Interviewer: The target is an alpha/beta fold hydrolase from Bacteroidota, and the binder is an antibody Fv.
Target sequence: MEYKEFNHIKCFVNGIRLHVRMAGDGQPVLLMHGWLGTSYSWRHVAPKLVAAGYRVICPDMRGNGDSDKPLHGYDGLSLVEDMRQMLPQLGVTGKVHAAGWIMGQYGWS
Starting heavy and light variable domains: VH: QVQLQESGPGLVKPSETLSLTCAVSGYSISDFVLWGWIRQPPGKGLEWIGSILHLGLTFYNPSLKSRVTISVDTSKNQFSLKLSSVTAADTAVYYCAGIQEAGGLFDNWGQGTLVTVSS VL: QSVLTQPPSVSAAPGQKVTISCSGSSSNIGDNDVSWYQQLPGTAPKKLIYDNSNRPSGIPDRFSGSKSGTSATLGITGLQTGDEADYYCGTLMDKLEIVFGGGTKLEIK

Predicted structure:
């Protein structure tokens, strides 16, 4: 599977709409891009993780890519809340592996 | 301007564990897609050892998998390699490297450190 | 034995051109993008080409890459004595496995 074949999903969370690329079945892995990036940052890694049997979730973070771009809400707590509200809408209610800048810059899981 | 620097003992005895650390500066270790270790025996080619997503998902060369552990210490902005039960065949220059985004393969490399396995 | 096959060496005079081949299979080069690395004597590898044919910033256009089927090719024109180095192809495969070619030594007469 190639990245271009990933699903496009919209989630309404924390007062905004997020665009999410997602594919695969199995244990969920959340891939969060860095500052000024988009979900496209994961185009090389995400398909390889799907091939390894993971369900891979790649959001465009607030203000980036095809997600809404409000004037405010770029503090760490707002970014973490975006992810906290998004995950249940995608059917993720248990443990999720997370990777990317948000663990150090945008928030935690 | 990410900088990677390998460190660790340059001499390891047979049957012991080779242990190396890669210090990352200029970027948070969380800023990269993937971190990895590659080795090169003297006069020979590059061999991928393994890689890690910064929160603990690891991927290893099948030929080395039983002997390899890669880990991340985000508080020190470092990641590490342990290779157990070494022999003379494990003598090589060891590189740490990272994938930031472009190209889908390692784009930032350390300078390399020679590890010799000898009695 | 390397999964990706490169000629052990090639040679040419300054100002000439050379190509370096990298042969694989559908599961590596066929399905995945190819990168090329230059390793000058005593130094770490440096990326020359990514995504089969793209040059990173600072790499002159006399370096080129292409891919056809299960083979990739690095082209170097206007050869200079400073191009004397080892050259490696590499690819990121499914399950995040990484393979390199055996390397090609370029000798400048």
Every structure and every outcome discussed here is computed, with a model's interface score standing in for binding, and nothing has been measured. What happens with H:D31Y + H:G104L + L:L92S?

Designer: Numbering simply runs along each chain. In the starting design, H:Asp31 in CDR-H1 has no steady contact with the target, and H:Gly104 in CDR-H3 only grazes the target's His44. L:Leu92 in CDR-L3 rests against the target's His44 and Lys48. The mutant is far inferior by the score, so the starting design remains the current lead. The model finds no placement it trusts, which leaves no new contacts to read. Serine's smaller, more polar side chain at L:92 may be part of the problem, but the three substitutions can't be separated.

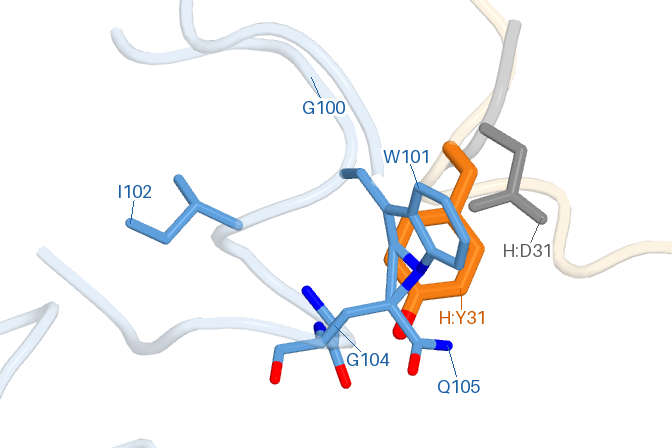
H:D31Y, with the old side chain gray, the new one orange and the target's residues blue, including Trp101 and Gln105; the mutant is laid onto the earlier pose. The close-ups each come from a single predicted structure, whose polar contacts are dashed; some don't hold up in repeat predictions, and the text doesn't count them.

Interviewer: Next, the light chain alone: L:G30E + L:M93G + L:D94K.

Designer: L:Gly30 in CDR-L1 touches nothing steadily. In CDR-L3, L:Met93 brushes the target's Lys48, while L:Asp94 sits against Ala51. By the score this mutant is far inferior, and the current lead stands. Again there is no reliable pose. One plausible factor is charge: L:Lys94 would bring a positive group into the neighborhood of the target's own Lys48. The other two substitutions could matter as well.

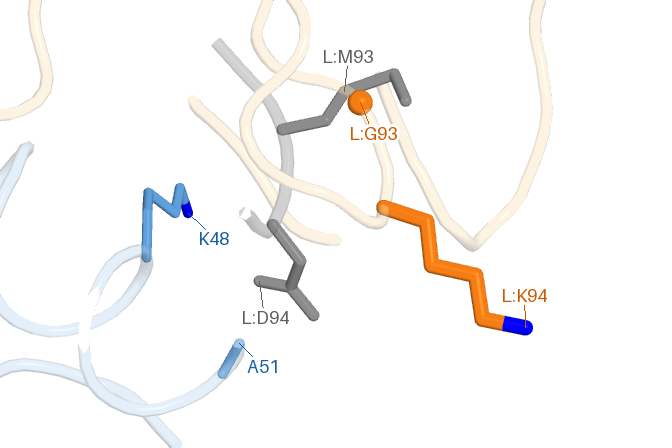
L:D94K and L:M93G near the target's Lys48 and Ala51, laid onto the earlier pose.

Interviewer: And H:L53T + H:G103A + L:L92I?

Designer: H:Leu53, in CDR-H2, packs against the target's Trp42 and Leu49. H:Gly103 in CDR-H3 makes only a marginal contact with His44, and L:Leu92 covers His44 and Lys48. The result is far inferior by the score, with no dependable docking, so nothing is carried forward. Threonine is shorter and more polar than leucine, which probably suits Trp42 and Leu49 less well. That is an inference about one of three simultaneous changes.

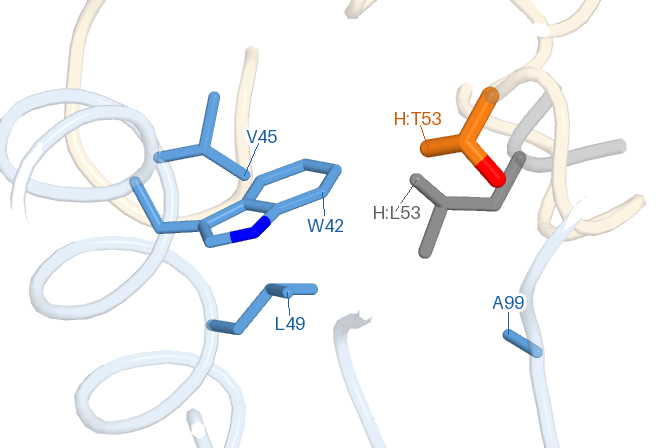
H:L53T beside the target's Trp42, Val45 and Leu49.

Interviewer: What about H:D31V + H:G103I + L:L96Y?

Designer: H:Asp31 and H:Gly103 contribute little contact here. L:Leu96, in CDR-L3, does more, lying across the target's Val45, Lys48 and Leu49. The score puts this mutant far below the current lead, which is kept. The modelled complex is too uncertain to show what the new residues do. Tyrosine is much larger than leucine, so it may not fit where L:Leu96 sits, though isoleucine at H:103 also adds bulk.

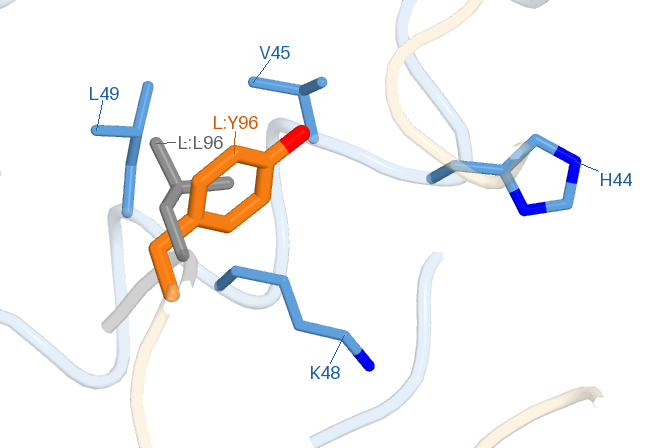
L:L96Y near the target's Val45, Lys48 and Leu49, laid onto the earlier pose.

Interviewer: Now three modest-looking contacts: H:S30T + H:D31S + L:M93D.

Designer: H:Ser30 in CDR-H1 lightly touches the target's Gly100, Trp101 and Gly104. H:Asp31 has no steady partner, and L:Met93 skims Lys48. Even so, this mutant is far inferior by the score, and the current lead is unchanged. The model loses confidence in the whole arrangement. The old contacts are too slight to explain so large a drop, and no single substitution can be blamed.

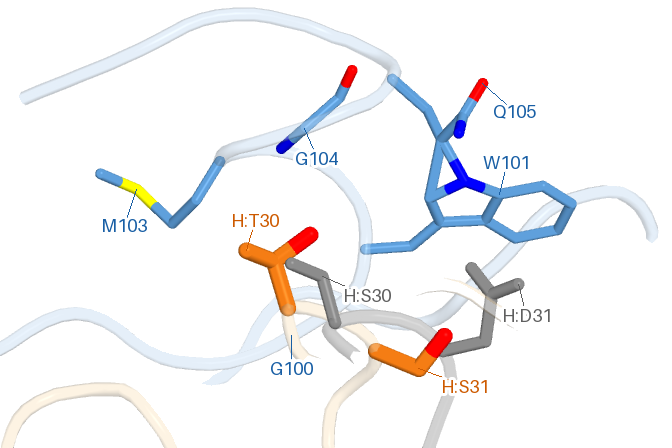
H:S30T and H:D31S near the target's Gly100, Trp101 and Gly104, laid onto the earlier pose.

Interviewer: How does H:S30A + H:V33F + H:L57F fare?

Designer: H:Ser30 has those same light contacts. H:Val33 in CDR-H1 packs on the target's Trp42 and Val45, and H:Leu57 in CDR-H2 packs on Val29, Tyr54 and His97. This one, too, is far inferior by the score, and it is dropped. No trustworthy interface is predicted. Two phenylalanines replace smaller side chains that already have close neighbors, so crowding is a reasonable suspicion, but not one this mutant can pin to either position.

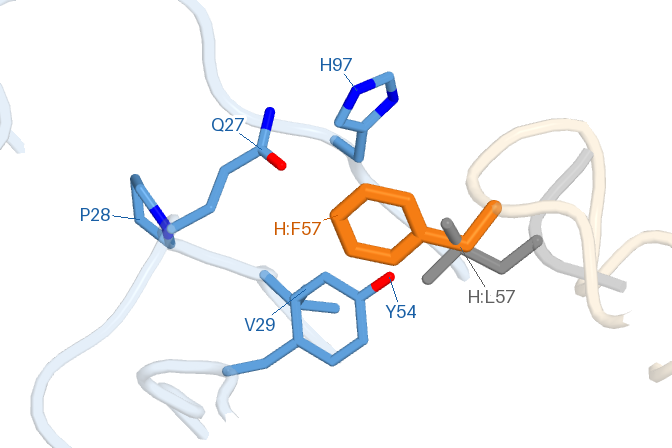
H:L57F near the target's Val29, Tyr54 and His97.

Interviewer: Then H:D31L + H:V33M + L:L96D.

Designer: H:Asp31 is without a steady contact, H:Val33 covers the target's Trp42 and Val45, and L:Leu96 packs on Val45, Lys48 and Leu49. Far inferior by the score, the mutant leaves the current lead in place. Its pose cannot be relied on. A charged aspartate at L:96 is probably a poor companion for Val45 and Leu49, though the longer methionine at H:33 may also contribute.

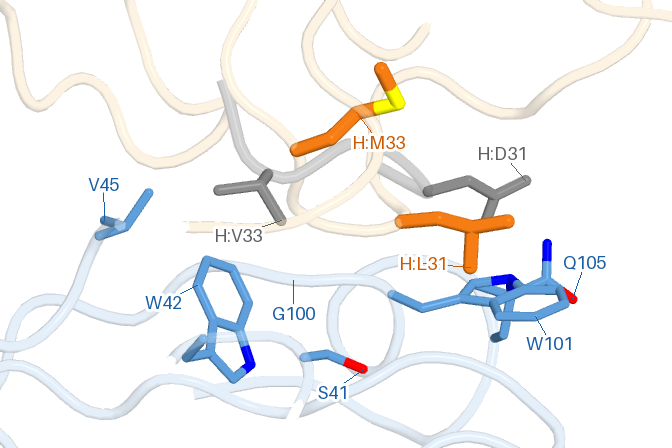
H:D31L and H:V33M near the target's Trp42, Val45 and Trp101, laid onto the earlier pose.

Interviewer: Consider H:H54P + L:D94S + L:L96F.

Designer: H:His54, in CDR-H2, packs on the target's Gly100 and Met103, and its side chain hydrogen-bonds to the backbone of Gly100. L:Asp94 lies against Ala51, and L:Leu96 against Val45, Lys48 and Leu49. The model places this mutant far behind: it is much inferior by the score, with no credible placement, and the current lead stays. Proline's rigid ring may disturb the CDR-H2 loop, but phenylalanine at L:96 is an equally open suspect.

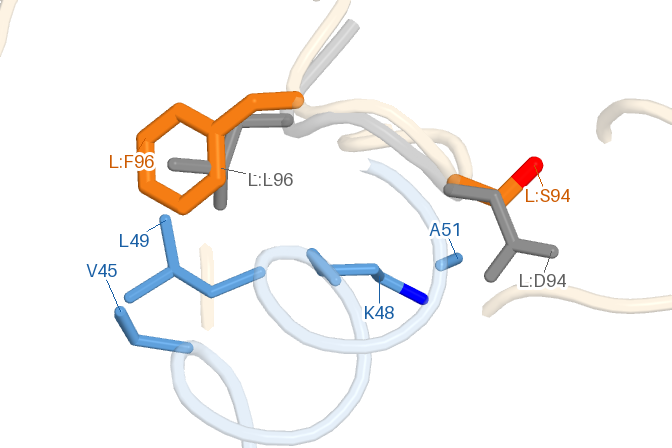
L:L96F and L:D94S near the target's Val45, Lys48, Leu49 and Ala51.

Interviewer: And H:L55N + L:D51G + L:D94V?

Designer: H:Leu55 in CDR-H2 packs on the target's Met103. L:Asp51 in CDR-L2 hydrogen-bonds to His44, and L:Asp94 touches Ala51. The mutant comes out far inferior by the score, so none of its substitutions are kept. There is no firm pose from which to read new contacts. Asparagine offers a polar group where leucine offered a greasy one, a likely mismatch with Met103. Glycine also removes the side chain that bonded to His44, so the cause remains shared.

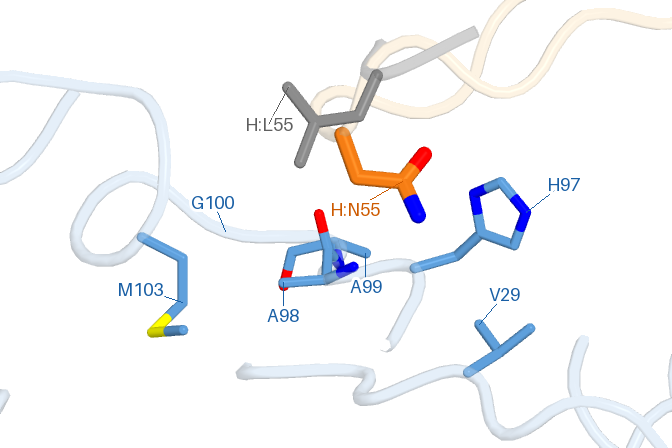
H:L55N near the target's Val29, His97, Ala98 and Met103.

Interviewer: What of H:S30H + H:A102E + H:G104A?

Designer: H:Ser30 grazes the target's Gly100, Trp101 and Gly104. In CDR-H3, H:Ala102 barely meets Arg43, and H:Gly104 barely meets His44. This mutant is superior by the score and becomes the current lead, with all three substitutions carried forward. H:His30 now packs on the target's Gly104, H:Ala104 packs on His44, and H:Glu102 lightly touches Arg43 and His44. The side-chain bond from H:His54 to the Gly100 backbone disappears. Larger side chains at H:30 and H:104 probably help by covering more of the target, but the gain belongs to the set.

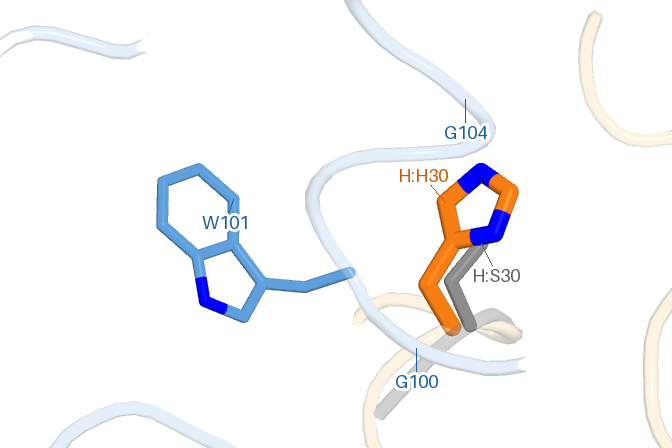
H:S30H near the target's Gly100, Trp101 and Gly104.

Interviewer: From that lead, H:D31K + L:D33E + L:L92F.

Designer: H:Asp31 now brushes the target's Trp101. L:Asp33 in CDR-L1 brushes His44, and L:Leu92 packs on Lys48. The mutant is inferior by the score, though not by the widest margin, and the current lead is retained. This time the pose is readable. L:Glu33 forms a salt bridge with the target's Lys48, L:Phe92 still packs on that lysine, and H:Lys31 has no steady contact. The backbone-to-backbone hydrogen bond between L:Lys95 and Lys48 is lost, and that loss may outweigh the new charge pairing.

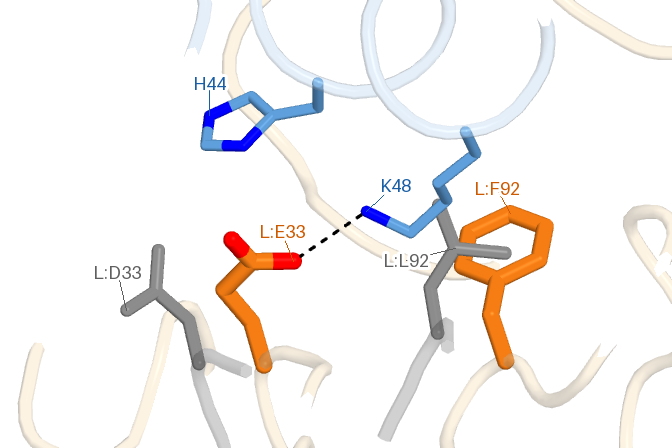
L:L92F and L:D33E near the target's His44 and Lys48.

Interviewer: How about H:L57S + H:A104S + L:D94F?

Designer: H:Leu57 packs on the target's Val29, Tyr54 and His97, H:Ala104 on His44, and L:Asp94 on Ala51. By the score, the mutant is plainly inferior, and the current lead holds. H:Ser57 hydrogen-bonds to Tyr54 but no longer packs there. H:Ser104 keeps its contact, and L:Phe94 spreads over Pro47, Lys48 and Ala51. Elsewhere H:His30 and H:Glu101 gain contacts, while H:Phe59, L:Asn32 and L:Leu96 lose some. One polar bond may not repay the greasy packing lost at H:57.

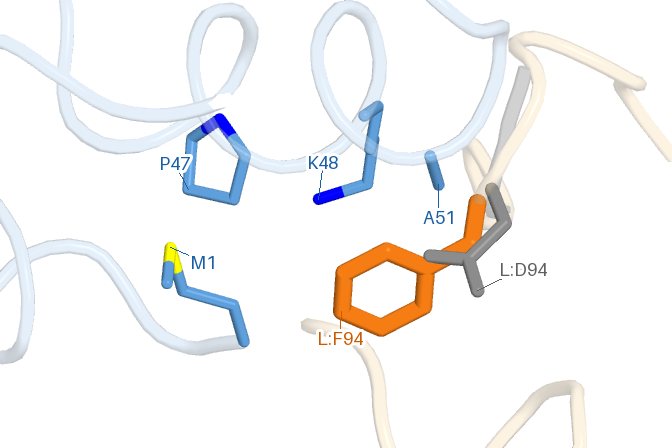
L:D94F near the target's Pro47, Lys48 and Ala51.

Interviewer: Next is H:V33M + H:F59Q + L:L96I.

Designer: H:Val33 packs on the target's Trp42 and Val45, H:Phe59 in CDR-H2 on Leu49, and L:Leu96 on Val45, Lys48 and Leu49. The outcome is far inferior by the score, and the current lead survives intact. The model cannot settle on an interface. Swapping an aromatic ring for a polar glutamine beside Leu49 is a likely weakness, yet H:V33M and L:L96I alter neighboring contacts at the same time.

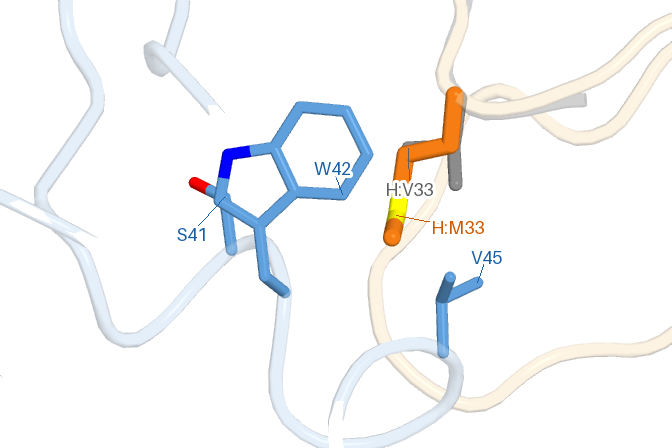
H:V33M near the target's Ser41, Trp42 and Val45, laid onto the earlier pose.

Interviewer: H:L57S and H:A104S return, now with a third change: H:L57S + H:E101Y + H:A104S.

Designer: H:Leu57 and H:Ala104 have the contacts already described. H:Glu101, in CDR-H3, packs on the target's Ser41, and its side chain hydrogen-bonds to Ser41 and to the backbone of Gly34. This mutant is far inferior by the score and is not adopted. The pose collapses into uncertainty, whereas the same two serines alongside L:D94F left a readable one. That comparison points toward H:E101Y, perhaps because tyrosine lacks glutamate's charge, although L:D94F could have been compensating.

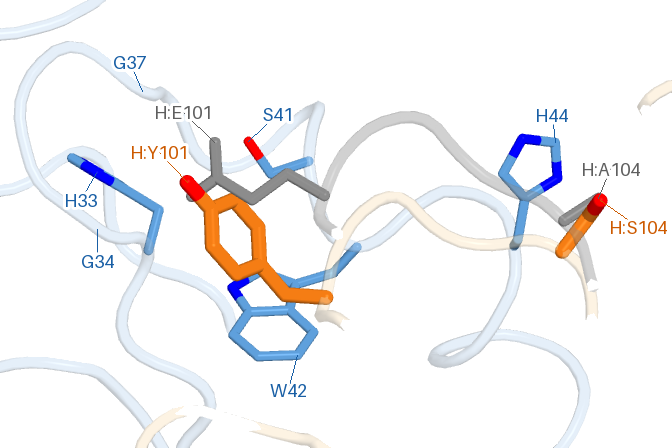
H:E101Y and H:A104S near the target's Gly34, Ser41, Trp42 and His44.

Interviewer: Now H:H54Y + H:L55F + L:D94A.

Designer: In the current lead, H:His54 and H:Leu55 both pack on the target's Met103, and L:Asp94 on Ala51. The mutant is far superior by the score and takes over as the current lead. The binder's placement shifts. H:Tyr54 packs on Met32, Trp42 and Trp101; its side chain hydrogen-bonds to the backbone of Met32, and its own backbone bonds to Trp101. H:Phe55 packs on Val29, Leu31, His97, Ala98 and Trp101. L:Ala94 touches Lys48 and Ala51 only lightly. The two large aromatic rings probably account for much of the added contact, but their shares, and that of L:D94A, aren't isolated.

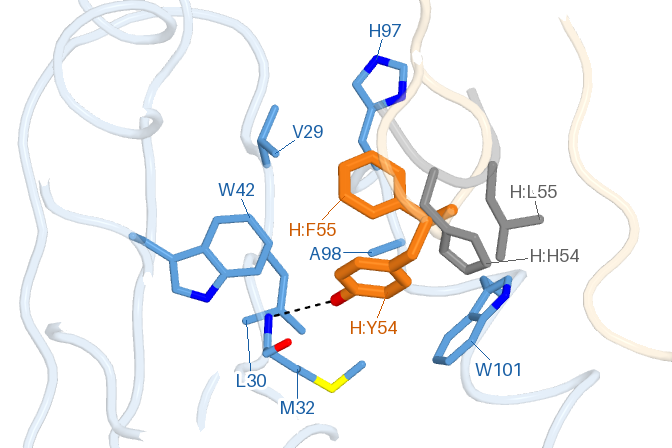
H:H54Y and H:L55F near the target's Val29, Met32, Trp42, His97, Ala98 and Trp101.

Interviewer: And on top of that, H:F59H + L:N32H + L:K95S?

Designer: H:Phe59 packs on the target's Leu49. L:Asn32 in CDR-L1 hydrogen-bonds to Lys48, while L:Lys95 in CDR-L3 pairs with Lys48 backbone to backbone and packs on Ala52. The score rates the mutant far inferior, so the current lead is untouched. No convincing complex emerges. Histidine is more polar than phenylalanine and may suit Leu49 less, but both light-chain substitutions also sit at contact positions.

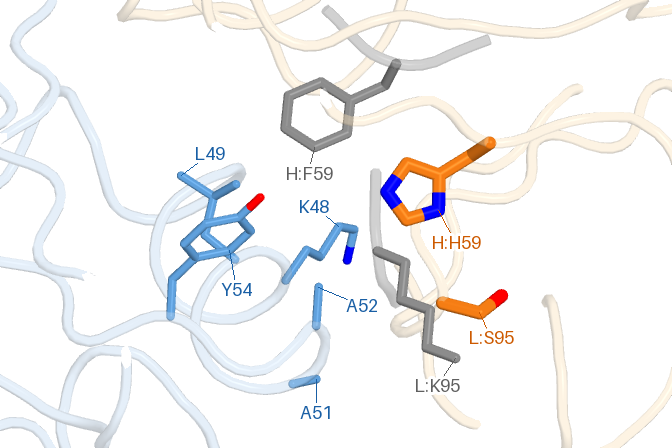
L:K95S and H:F59H near the target's Lys48, Leu49, Ala52 and Tyr54.

Interviewer: What does H:I99L + H:G103A + L:L92V do?

Designer: H:Ile99 in CDR-H3 has no steady target contact, H:Gly103 just reaches His44, and L:Leu92 packs on Lys48. The mutant is superior by the score and becomes the current lead, all three substitutions included. At the changed positions the contacts are essentially the same. Elsewhere, H:Glu102 gains a salt bridge with the target's Arg43 and a hydrogen bond from its backbone to His44, and H:Phe59 adds Tyr54. H:Val33 loses Ser41, and L:Leu96 loses Val45. The opposite charges of H:Glu102 and Arg43 may favor the result, but the contacts don't show which substitution brings this about.

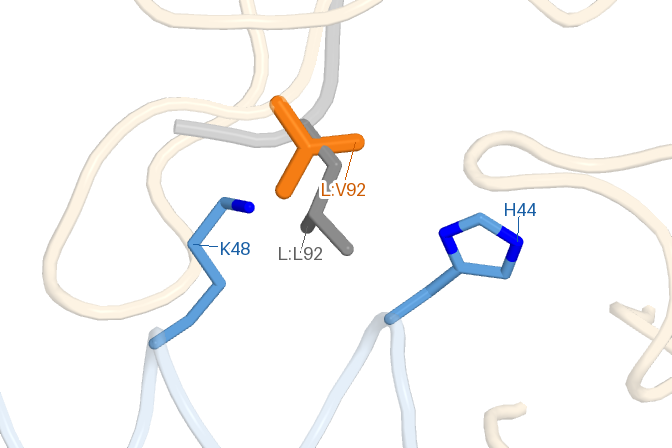
L:L92V near the target's His44 and Lys48.

Interviewer: Then H:F55N + H:A103H + L:M93Q.

Designer: H:Phe55 packs on the target's Val29, Leu31, His97, Ala98 and Trp101. H:Ala103 and L:Met93 make only fringe contacts, with His44 and Lys48 respectively. The mutant proves far inferior by the score, and the current lead is kept. The model has no confident view of how it would sit. Polar asparagine is a likely poor replacement for a ring amid those largely greasy neighbors, in line with H:L55N, though each time other substitutions came along.

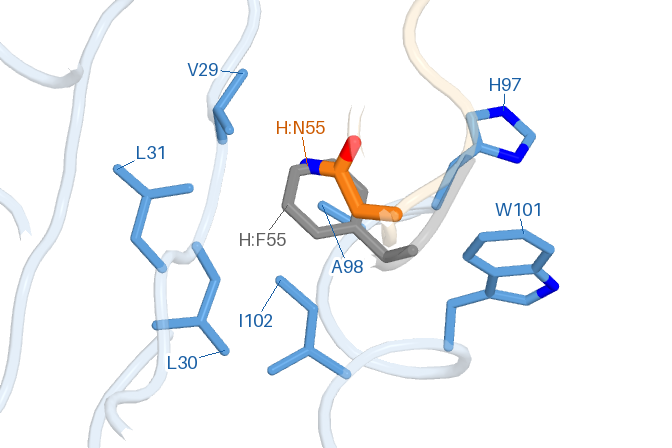
H:F55N near the target's Val29, Leu31, His97, Ala98 and Trp101.

Interviewer: Which design is the overall best?

Designer: The one that came from H:I99L + H:G103A + L:L92V, built on the two earlier gains. It is far superior to the start by the score, with a confidently predicted interface.
Best design, heavy and light variable domains: VH: QVQLQESGPGLVKPSETLSLTCAVSGYSIHDFVLWGWIRQPPGKGLEWIGSILYFGLTFYNPSLKSRVTISVDTSKNQFSLKLSSVTAADTAVYYCAGLQEEAALFDNWGQGTLVTVSS VL: QSVLTQPPSVSAAPGQKVTISCSGSSSNIGDNDVSWYQQLPGTAPKKLIYDNSNRPSGIPDRFSGSKSGTSATLGITGLQTGDEADYYCGTVMAKLEIVFGGGTKLEIK

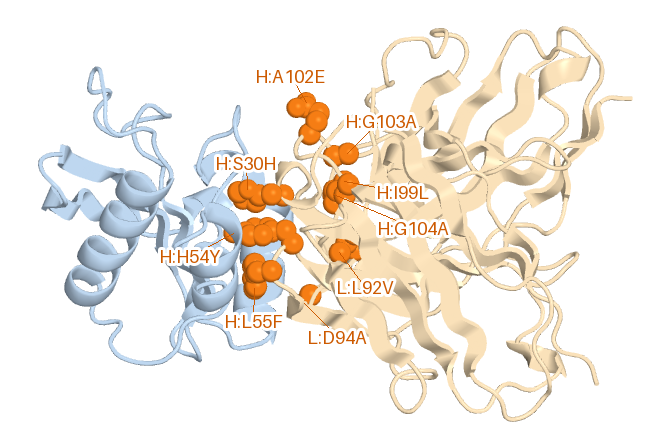
The whole final complex, with the target pale blue, the binder pale orange and side chains that differ from the start shown as orange spheres.

Interviewer: So what does this target want from a binder?

Designer: The predictions favor a broad greasy surface with acids at one edge. In CDR-H2, H:55 carries much of it: phenylalanine meets Val29, Leu31, His97, Ala98 and Trp101, and asparagine appears only in failing mutants. Tyrosine at H:54 adds ring contacts and a side-chain bond to the Met32 backbone.

Around the target's Trp42, Val45 and Leu49, the favored residues are H:Val33, H:Leu53, H:Phe59 and L:Leu96. Every replacement tried at these positions falls in a far inferior mutant, but always in company, so the advice is to keep them rather than to declare each essential. H:Leu57 also looks best left as a mid-sized greasy residue, since neither phenylalanine nor serine appears in a superior mutant.

In CDR-H3, acids suit the target's Ser41 and Arg43. H:Glu101 bonds to Ser41, and both H:Glu101 and H:Glu102 form salt bridges with Arg43. Alanine at H:104 is enough to pack on His44.

On the light chain, valine at L:92 and the L:Lys95 backbone pairing serve Lys48. Alanine at L:94 is compatible with the best design, while lysine there risks repulsion.

What to avoid, then, is polar residues in the greasy patch, extra bulk at H:33 or L:96, and loss of the acid at H:101. Some results stay unexplained: H:G103A appears in both a far inferior mutant and a superior one, so its effect depends on its companions or is small.